# Designing an antibody Fv against an Alistipes DUF1735 domain-containing protein

Target, a DUF1735 domain-containing protein from Alistipes: MRTIVTFFSVLLLACGAASCQKADSERPWGSAVIYMPQAGYTPYAVPNGGTAQQSNKNYRIDTQAGKVHIFLGIYRAGLAELQAYTVSVSVGSTPLDGTVLLPGRAYTLPSSVSCPDGKRDATFFLTVDIAYLKANADKDFSLPVTISDPTRYALNDKLTTTQVRIDTSELLSKEGL

Starting Fv, with VH and VL each numbered sequentially: VH: QVQLVQSGAEVKKPGSSVKVSCKASGGSLSKHLVSWVRQAPGQGLEWMGWIIPKYGIPNYAQKFQGRVIITADESSNTAYMELNSLKSEDTAVYYCAKNLRPIFDQPGGFHPIILDIWGQGTMVTVSS VL: DIVLTQTPLSLPVSLGDQASISCRSSQSVVDLNGNDLLHWYLQKPGQSPKLLIYKASNRASGVPDRFSGSGSGTDFTLKISRVEAEDLGVYFCSQDTSSGDLTFGAGTKLELK

Predicted structure:
Amino acid sequence: MRTIVTFFSVLLLACGAASCQKADSERPWGSAVIYMPQAGYTPYAVPNGGTAQQSNKNYRIDTQAGKVHIFLGIYRAGLAELQAYTVSVSVGSTPLDGTVLLPGRAYTLPSSVSCPDGKRDATFFLTVDIAYLKANADKDFSLPVTISDPTRYALNDKLTTTQVRIDTSELLSKEGL
Amino acid sequence: QVQLVQSGAEVKKPGSSVKVSCKASGGSLSKHLVSWVRQAPGQGLEWMGWIIPKYGIPNYAQKFQGRVIITADESSNTAYMELNSLKSEDTAVYYCAKNLRPIFDQPGGFHPIILDIWGQGTMVTVSS
Amino acid sequence: DIVLTQTPLSLPVSLGDQASISCRSSQSVVDLNGNDLLHWYLQKPGQSPKLLIYKASNRASGVPDRFSGSGSGTDFTLKISRVEAEDLGVYFCSQDTSSGDLTFGAGTKLELK
Repeated sequence: MRTIVTFFSVLLLACGAASCQKADSERPWGSAVIYMPQAGYTPYAVPNGGTAQQSNKNYRIDTQAGKVHIFLGIYRAGLAELQAYTVSVSVGSTPLDGTVLLPGRAYTLPSSVSCPDGKRDATFFLTVDIAYLKANADKDFSLPVTISDPTRYALNDKLTTTQVRIDTSELLSKEGL
Repeated sequence: QVQLVQSGAEVKKPGSSVKVSCKASGGSLSKHLVSWVRQAPGQGLEWMGWIIPKYGIPNYAQKFQGRVIITADESSNTAYMELNSLKSEDTAVYYCAKNLRPIFDQPGGFHPIILDIWGQGTMVTVSS
Repeated sequence: DIVLTQTPLSLPVSLGDQASISCRSSQSVVDLNGNDLLHWYLQKPGQSPKLLIYKASNRASGVPDRFSGSGSGTDFTLKISRVEAEDLGVYFCSQDTSSGDLTFGAGTKLELK
């Protein structure tokens, strides 16, 4: 980042990156890149804390379904031409310190997310079973969620994984569950 | 408090380019969305794009695609906007502006554009 | 693409009047949390725009209590309870819900009769 201004200027005038022949990535305004907006948080907390505001939650409680829907997304920045794209979604196996990896039986997550023509972004959910969280209130959980394999554009290598952290008892208390 | 100071007025010929700078003092731009907005004489405001200086992620309004380059230099705390292939219609005051909150401070993950601190503006006149 | 329509385009007033400015969106500007992502700016003559109201009803720092914002979904209003000379200028609404692209209304000029 710190050298990107100079790097973009140099890339306008010359080939960059590992291959001198990859002209698309060397345009002055870059290529179109996909990232997860939530990946910039360390961690992406549930509940999100502090005095910020309960109206700005990272999640929604669905009491009828008994689920917590944790908001995730993909965003394509860069070039303004807005063609549809799809990414694969996967999870990692390394939990954050002080947490247990959220087990597969406790959640649902799509295996891919599509963004339609004319849009830059799409929302998807990590959906977690409230009953599971209630039964495990003595544990905090985490799950790395990663996007990969875009059908168009490139990924921003720094912002492809969101580290979701669930502070279980705090969430249950805050939401009256 | 953060202040944004822009480079001085410029007079340009059609077909040329202009690069406007926006230097911040009293705080870092690194974690904030920095937007560029222009205003033609007697007209309204027109958003051109933004950058996330920490990650070098620019985004451009569709109207300016292919003509605008938005960059930032963290070490000098400065954002830049370059507009190429100038036309008389590009005669305007060009503003930089900083978002109210740091970019990864919002839930749901998309970057709300709430411009709380504005530069003084840079008049760019394109005439033959 | 979301279009913001401001009415009126020109609002002549006397000092001390109540003023009301409308901004209508062609589509909902509500985020996943139910926040209305509609913001208001004032541009005084010869100056840069300044943030007045964000997320429909929140006053920015230093904005007097005589300014209030209201509305939801697609219809929004900025009110000034008692217009002062420093309030004259052009008021713009903005939204940023569609893919993080910011759009502005055309502006409402608040001016003396």

Nothing here is measured; every structure and every effect on binding is a prediction.

## 1. VH Y55H and VH F104M

How do VH Y55H and F104M together rate for predicted binding? Very harmful, most likely. Y55 in CDR-H2 lies against target K158 and L159, while F104 in CDR-H3 covers target P37, G40 and Y41. With both large rings replaced, the mutant has no reliable placement on the target, and the blame cannot be divided.

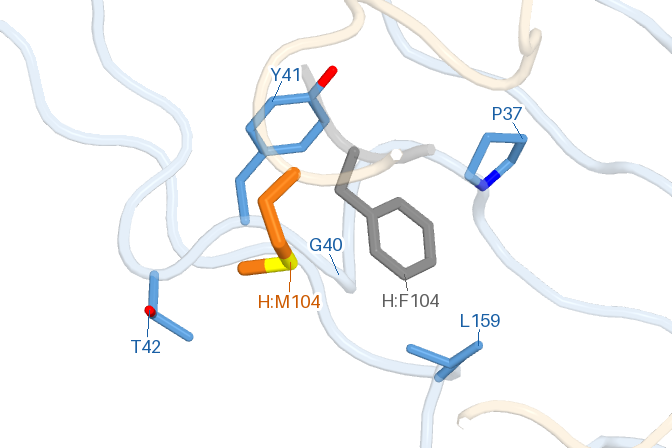
VH F104M, laid onto the earlier pose near target P37, G40 and Y41, with the old side chain gray, the new one orange and the target blue. In every panel, a dashed line is a polar contact in that particular model; the text goes by what most predictions agree on, which may be fewer bonds.

## 2. VH P58A

Which way does predicted binding move with VH P58A? Upward, making this the best design so far. Alanine keeps this CDR-H2 position's backbone hydrogen bond with target G78. Next door, VH N59 gains a bond to G78 and VH I57 reaches target N156, though some packing is lost elsewhere. Removing proline's rigid ring may let the loop settle better.

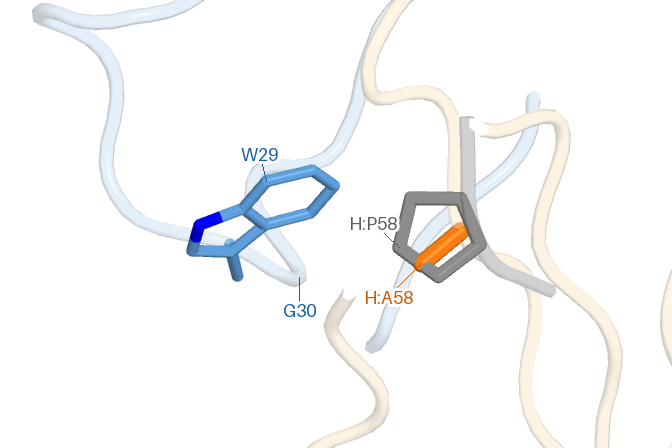
VH P58A beside target W29 and G30.

## 3. VH D105Q

Is VH D105Q expected to increase affinity? No; little change is expected, and it is not adopted. Aspartate and glutamine both just graze target Y41 from CDR-H3, so the charge seems to matter little. A new contact between VH F110 and target D121 brings no clear benefit.

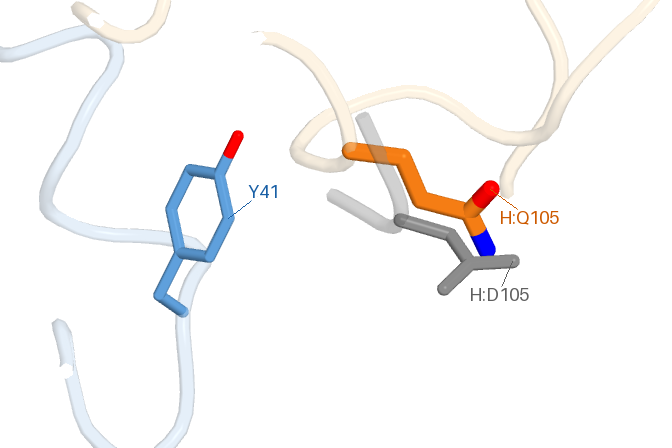
VH D105Q near target Y41.

## 4. VH G56P

Is modelled binding worse or better with VH G56P? Neither, so glycine stays. In CDR-H2, glycine brushes target W29, whereas proline brushes target N156. The loop apparently tolerates the stiffer residue but gets little new contact surface from it.

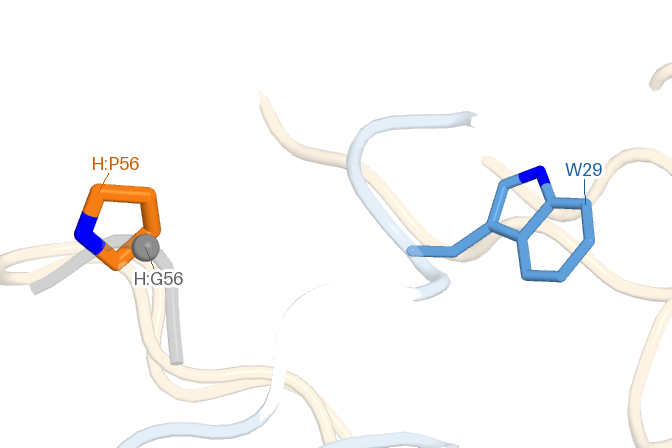
VH G56P near target W29.

## 5. VH Y55W

Keep or toss VH Y55W? Toss; predicted binding worsens. Tryptophan retains tyrosine's backbone hydrogen bond to target N156 and its contact with L159, but no longer rests on K158. VH I57 also leaves target N156, and VH F104 leaves L159. The bulkier ring probably fits this target loop less well.

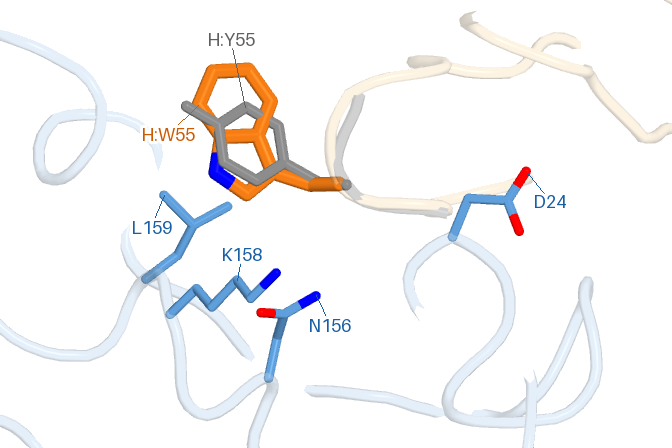
VH Y55W with target N156, K158 and L159.

## 6. VL N33S

How does VL N33S rate for predicted binding? Harmful, most likely, so asparagine stays. From CDR-L1 it hydrogen-bonds to target Q54 and the K57 backbone, and sits against S55 and F71. Serine only skims these residues, suggesting that it is polar enough but too short.

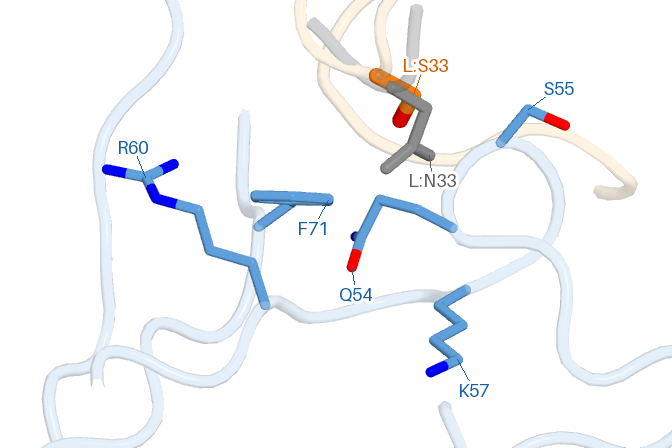
VL N33S among target Q54, S55, K57 and F71.

## 7. VH Y55S

Which way does computed binding move with VH Y55S? Sharply downward, and the change is dropped. Serine keeps none of tyrosine's steady contacts with target N156, K158 and L159, and VH F104 loses L159 too. A small polar group presumably cannot replace a ring lying against leucine and the hydrocarbon stem of lysine.

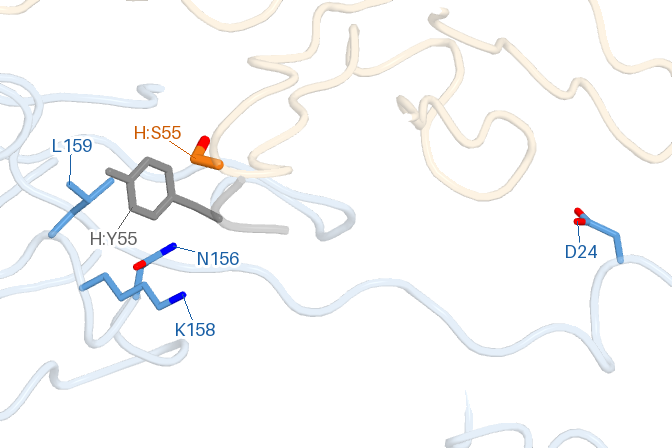
VH Y55S with target N156, K158 and L159.

## 8. VH F104Y

Is VH F104Y expected to increase affinity? Yes, and it joins P58A in the best design so far. The ring still covers target P37, G40 and Y41, giving up L159, and a hydrogen bond forms to the P37 backbone. The added hydroxyl plausibly satisfies an exposed carbonyl there. The pose also shifts, with VH Y55 leaving target K158, so that bond may not be the whole explanation.

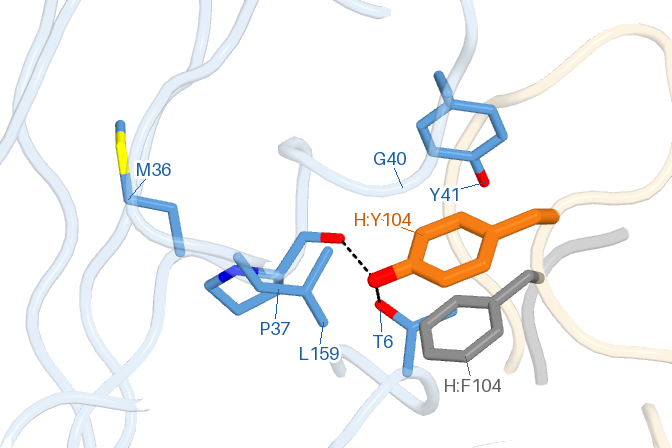
VH F104Y with target P37, G40, Y41 and L159.

## 9. VH D105Q

With VH Y104 in place, is predicted binding worse or better with VH D105Q? Neither, and aspartate is retained. Both side chains again make only glancing contact with target Y41. The pose shifts and CDR-H2 regains contacts with target N156 and K158, without a clear net gain.

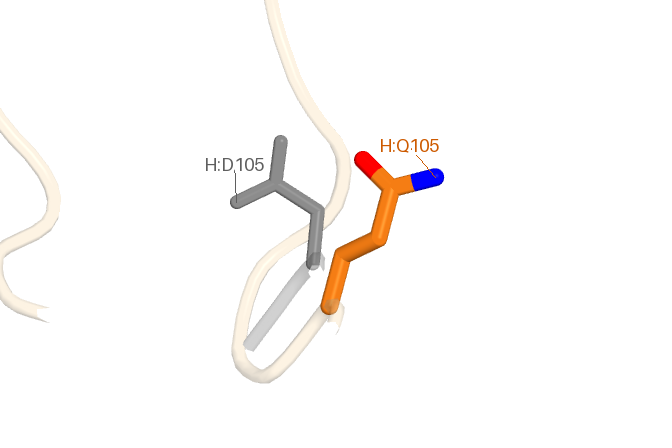
VH D105Q, with no target residue close enough to be drawn.

## 10. VH H32Y and VH G56W

Keep or toss VH H32Y with G56W? Keep; predicted binding improves, giving a new best design so far. Position 32 in CDR-H1 has no lasting target contact before or after. At 56, where glycine only grazed target W29, tryptophan lies against R27, W29 and K158. An indole suits both an aromatic neighbour and long, positively charged side chains. The pose shifts, and VH Y55 regains its backbone bond to target N156. W56 looks the likelier contributor, but neither change is tested alone.

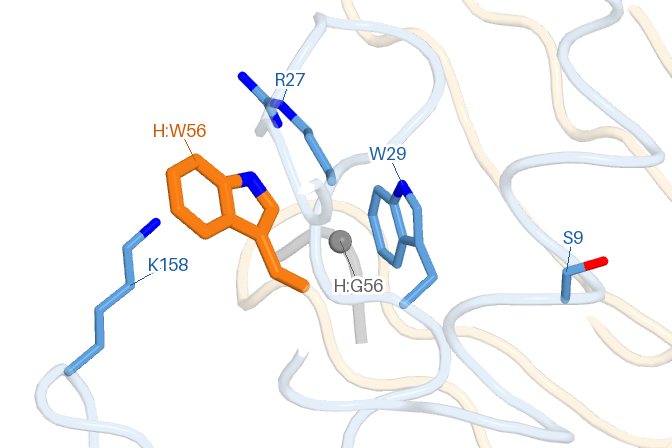
VH G56W with target R27, W29 and K158.

## 11. VH Y104F and VL L32I

How do VH Y104F and VL L32I together rate for predicted binding? Harmful, most likely, and neither is kept. Phenylalanine preserves the ring's packing and adds target L159, but loses the bond to the P37 backbone. In CDR-L1, isoleucine keeps target F71 yet loses leucine's contact with T123 and its backbone bond to R60. The first loss agrees with mutant 8, while isoleucine's own cost remains uncertain.

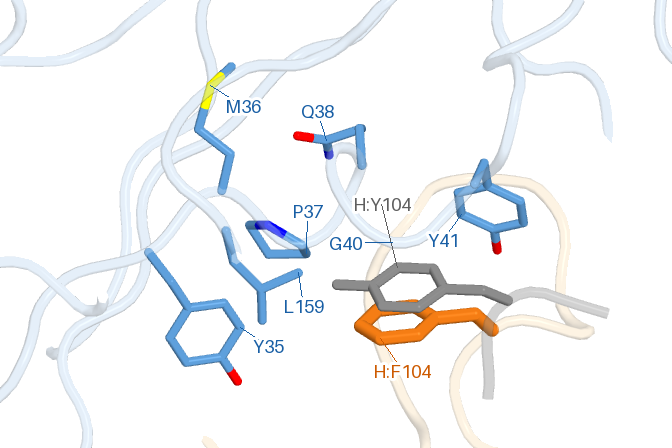
VH Y104F with target P37, G40, Y41 and L159.

## 12. VH A58L

Which way does modelled binding move with VH A58L? Steeply downward, so alanine stays. In the best design so far, its methyl group rests on target W29. Leucine keeps the backbone bond with target G78, but the pose shifts: VH positions 51, 56 and 58 lose W29, and VH W50 loses target Y75. The space is probably too tight for leucine.

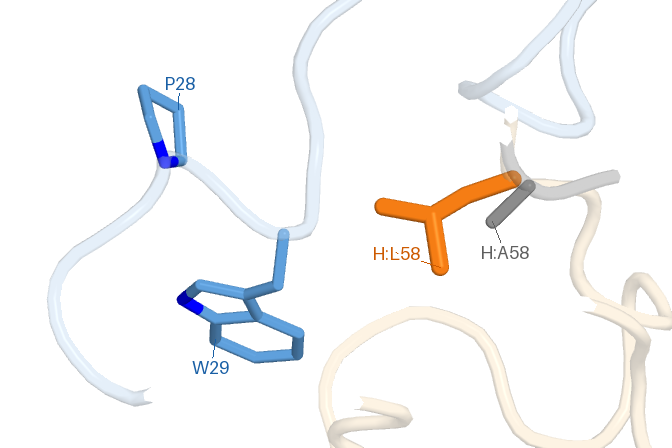
VH A58L beside target P28 and W29.

## 13. VH A58G

Is VH A58G expected to increase affinity? No; a large decrease is expected, and it is discarded. The bond with target G78 survives, but the methyl contact with W29 disappears. Framework contacts rearrange, with VH Y60 and Q65 losing hydrogen bonds to target R120 and A80. Alanine seems to fill a small space while steadying a backbone that glycine leaves too flexible.

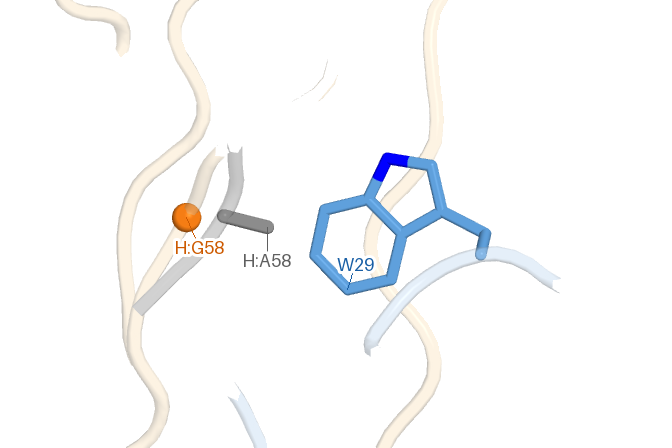
VH A58G beside target W29.

## 14. VH P53T

Is computed binding worse or better with VH P53T? Neither, so proline remains. Both residues make only faint contact with target W29 from CDR-H2. Although the pose shifts and VL S99 meets target K119, this peripheral position seems to accept either side chain.

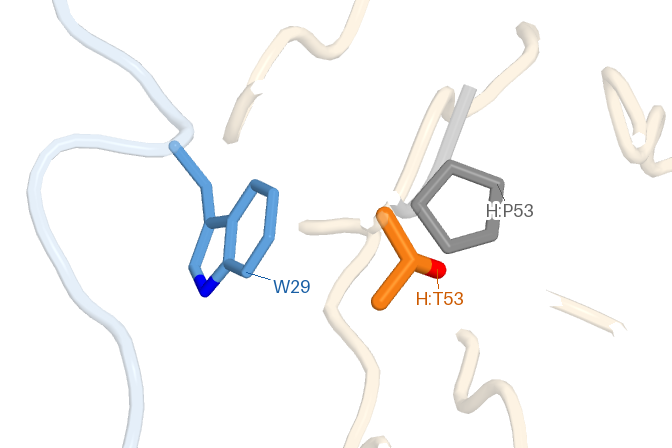
VH P53T near target W29.

## 15. VH I57M and VH R101I

Keep or toss VH I57M with R101I? Toss; predicted binding is far worse. I57 in CDR-H2 sits against target Y35, while R101 in CDR-H3 has no stable target contact. The mutant yields no dependable pose. Methionine might fit Y35 poorly, or arginine might support its loop's shape, but the two effects cannot be separated.

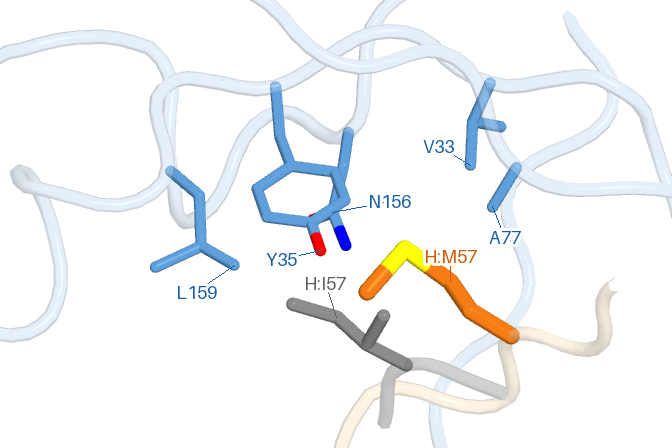
VH I57M with target V33, Y35 and A77.

## 16. VH Q106T

How does VH Q106T rate for predicted binding? Harmful, most likely, and it is left out. Glutamine in CDR-H3 hardly reaches target Y41, whereas threonine makes a backbone hydrogen bond to it, and VL S99 gains target K119. These added contacts do not explain the decline.

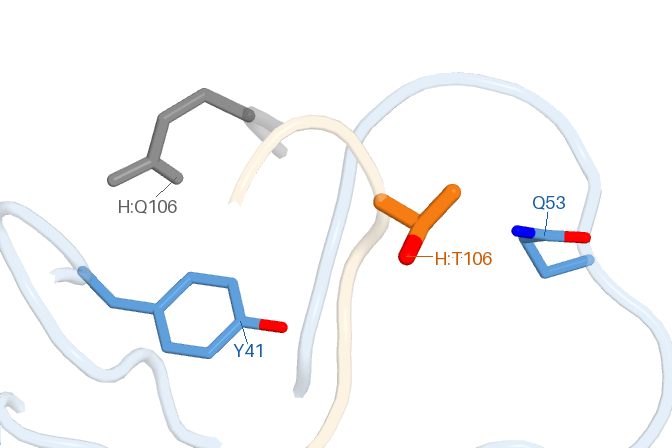
VH Q106T near target Y41 and Q53, with the old binder laid onto the new pose.

## 17. VH Y55M and VH Y104F

Which way does predicted binding move with VH Y55M and Y104F? Far downward, so both tyrosines stay. Methionine keeps the backbone bond to target N156 and the contact with L159, but loses K158. Phenylalanine holds target G40 and Y41 while losing both the packing and the hydrogen bond at P37. Earlier mutants suggest that each change could hurt, though their shares are unknown.

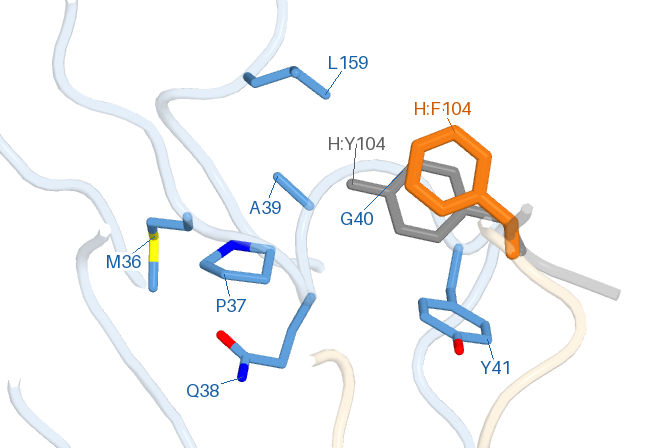
VH Y104F with target P37, G40 and Y41.

## The best design overall

Mutant 10 comes out best, with a confidently modelled interface and far better predicted binding than the start. It carries VH H32Y, G56W, P58A and F104Y, with VL unchanged.

Final sequence: VH: QVQLVQSGAEVKKPGSSVKVSCKASGGSLSKYLVSWVRQAPGQGLEWMGWIIPKYWIANYAQKFQGRVIITADESSNTAYMELNSLKSEDTAVYYCAKNLRPIYDQPGGFHPIILDIWGQGTMVTVSS VL: DIVLTQTPLSLPVSLGDQASISCRSSQSVVDLNGNDLLHWYLQKPGQSPKLLIYKASNRASGVPDRFSGSGSGTDFTLKISRVEAEDLGVYFCSQDTSSGDLTFGAGTKLELK

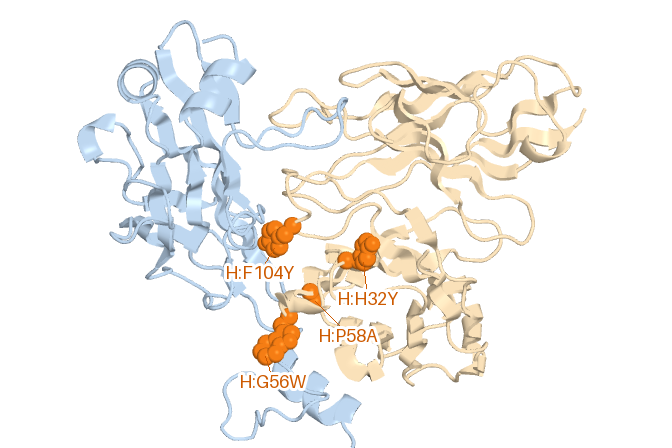
The whole final complex, target pale blue and binder pale orange, with side chains that differ from the start as orange spheres.

## What does this target want from a binder?

The predictions favor large aromatic side chains against the target's loops, with one small residue where space looks tight. In CDR-H2, that means tyrosine at VH 55 for target N156, K158 and L159, and alanine at VH 58 beside target W29. Tryptophan at VH 56 covers target R27, W29 and K158, though its benefit is seen only together with VH H32Y. In CDR-H3, tyrosine at VH 104 offers both a ring and a hydrogen bond to the target's P37 loop.

On VL, the predictions favor asparagine at 33, long enough to bond to the target's K57 backbone. VH I57 on target Y35 and VL L32 on target F71 are best retained, although each is changed only as part of a pair. Other contacts are never varied: VH W50 on target Y75, and VH N59, VH Y60 and the VL D101 salt bridge around target R120.

The predictions argue against serine or tryptophan at VH 55, leucine or glycine at VH 58, phenylalanine at VH 104, threonine at VH 106 and serine at VL 33. The changes tried at VH 53 and 105, which only skim the target, make little difference.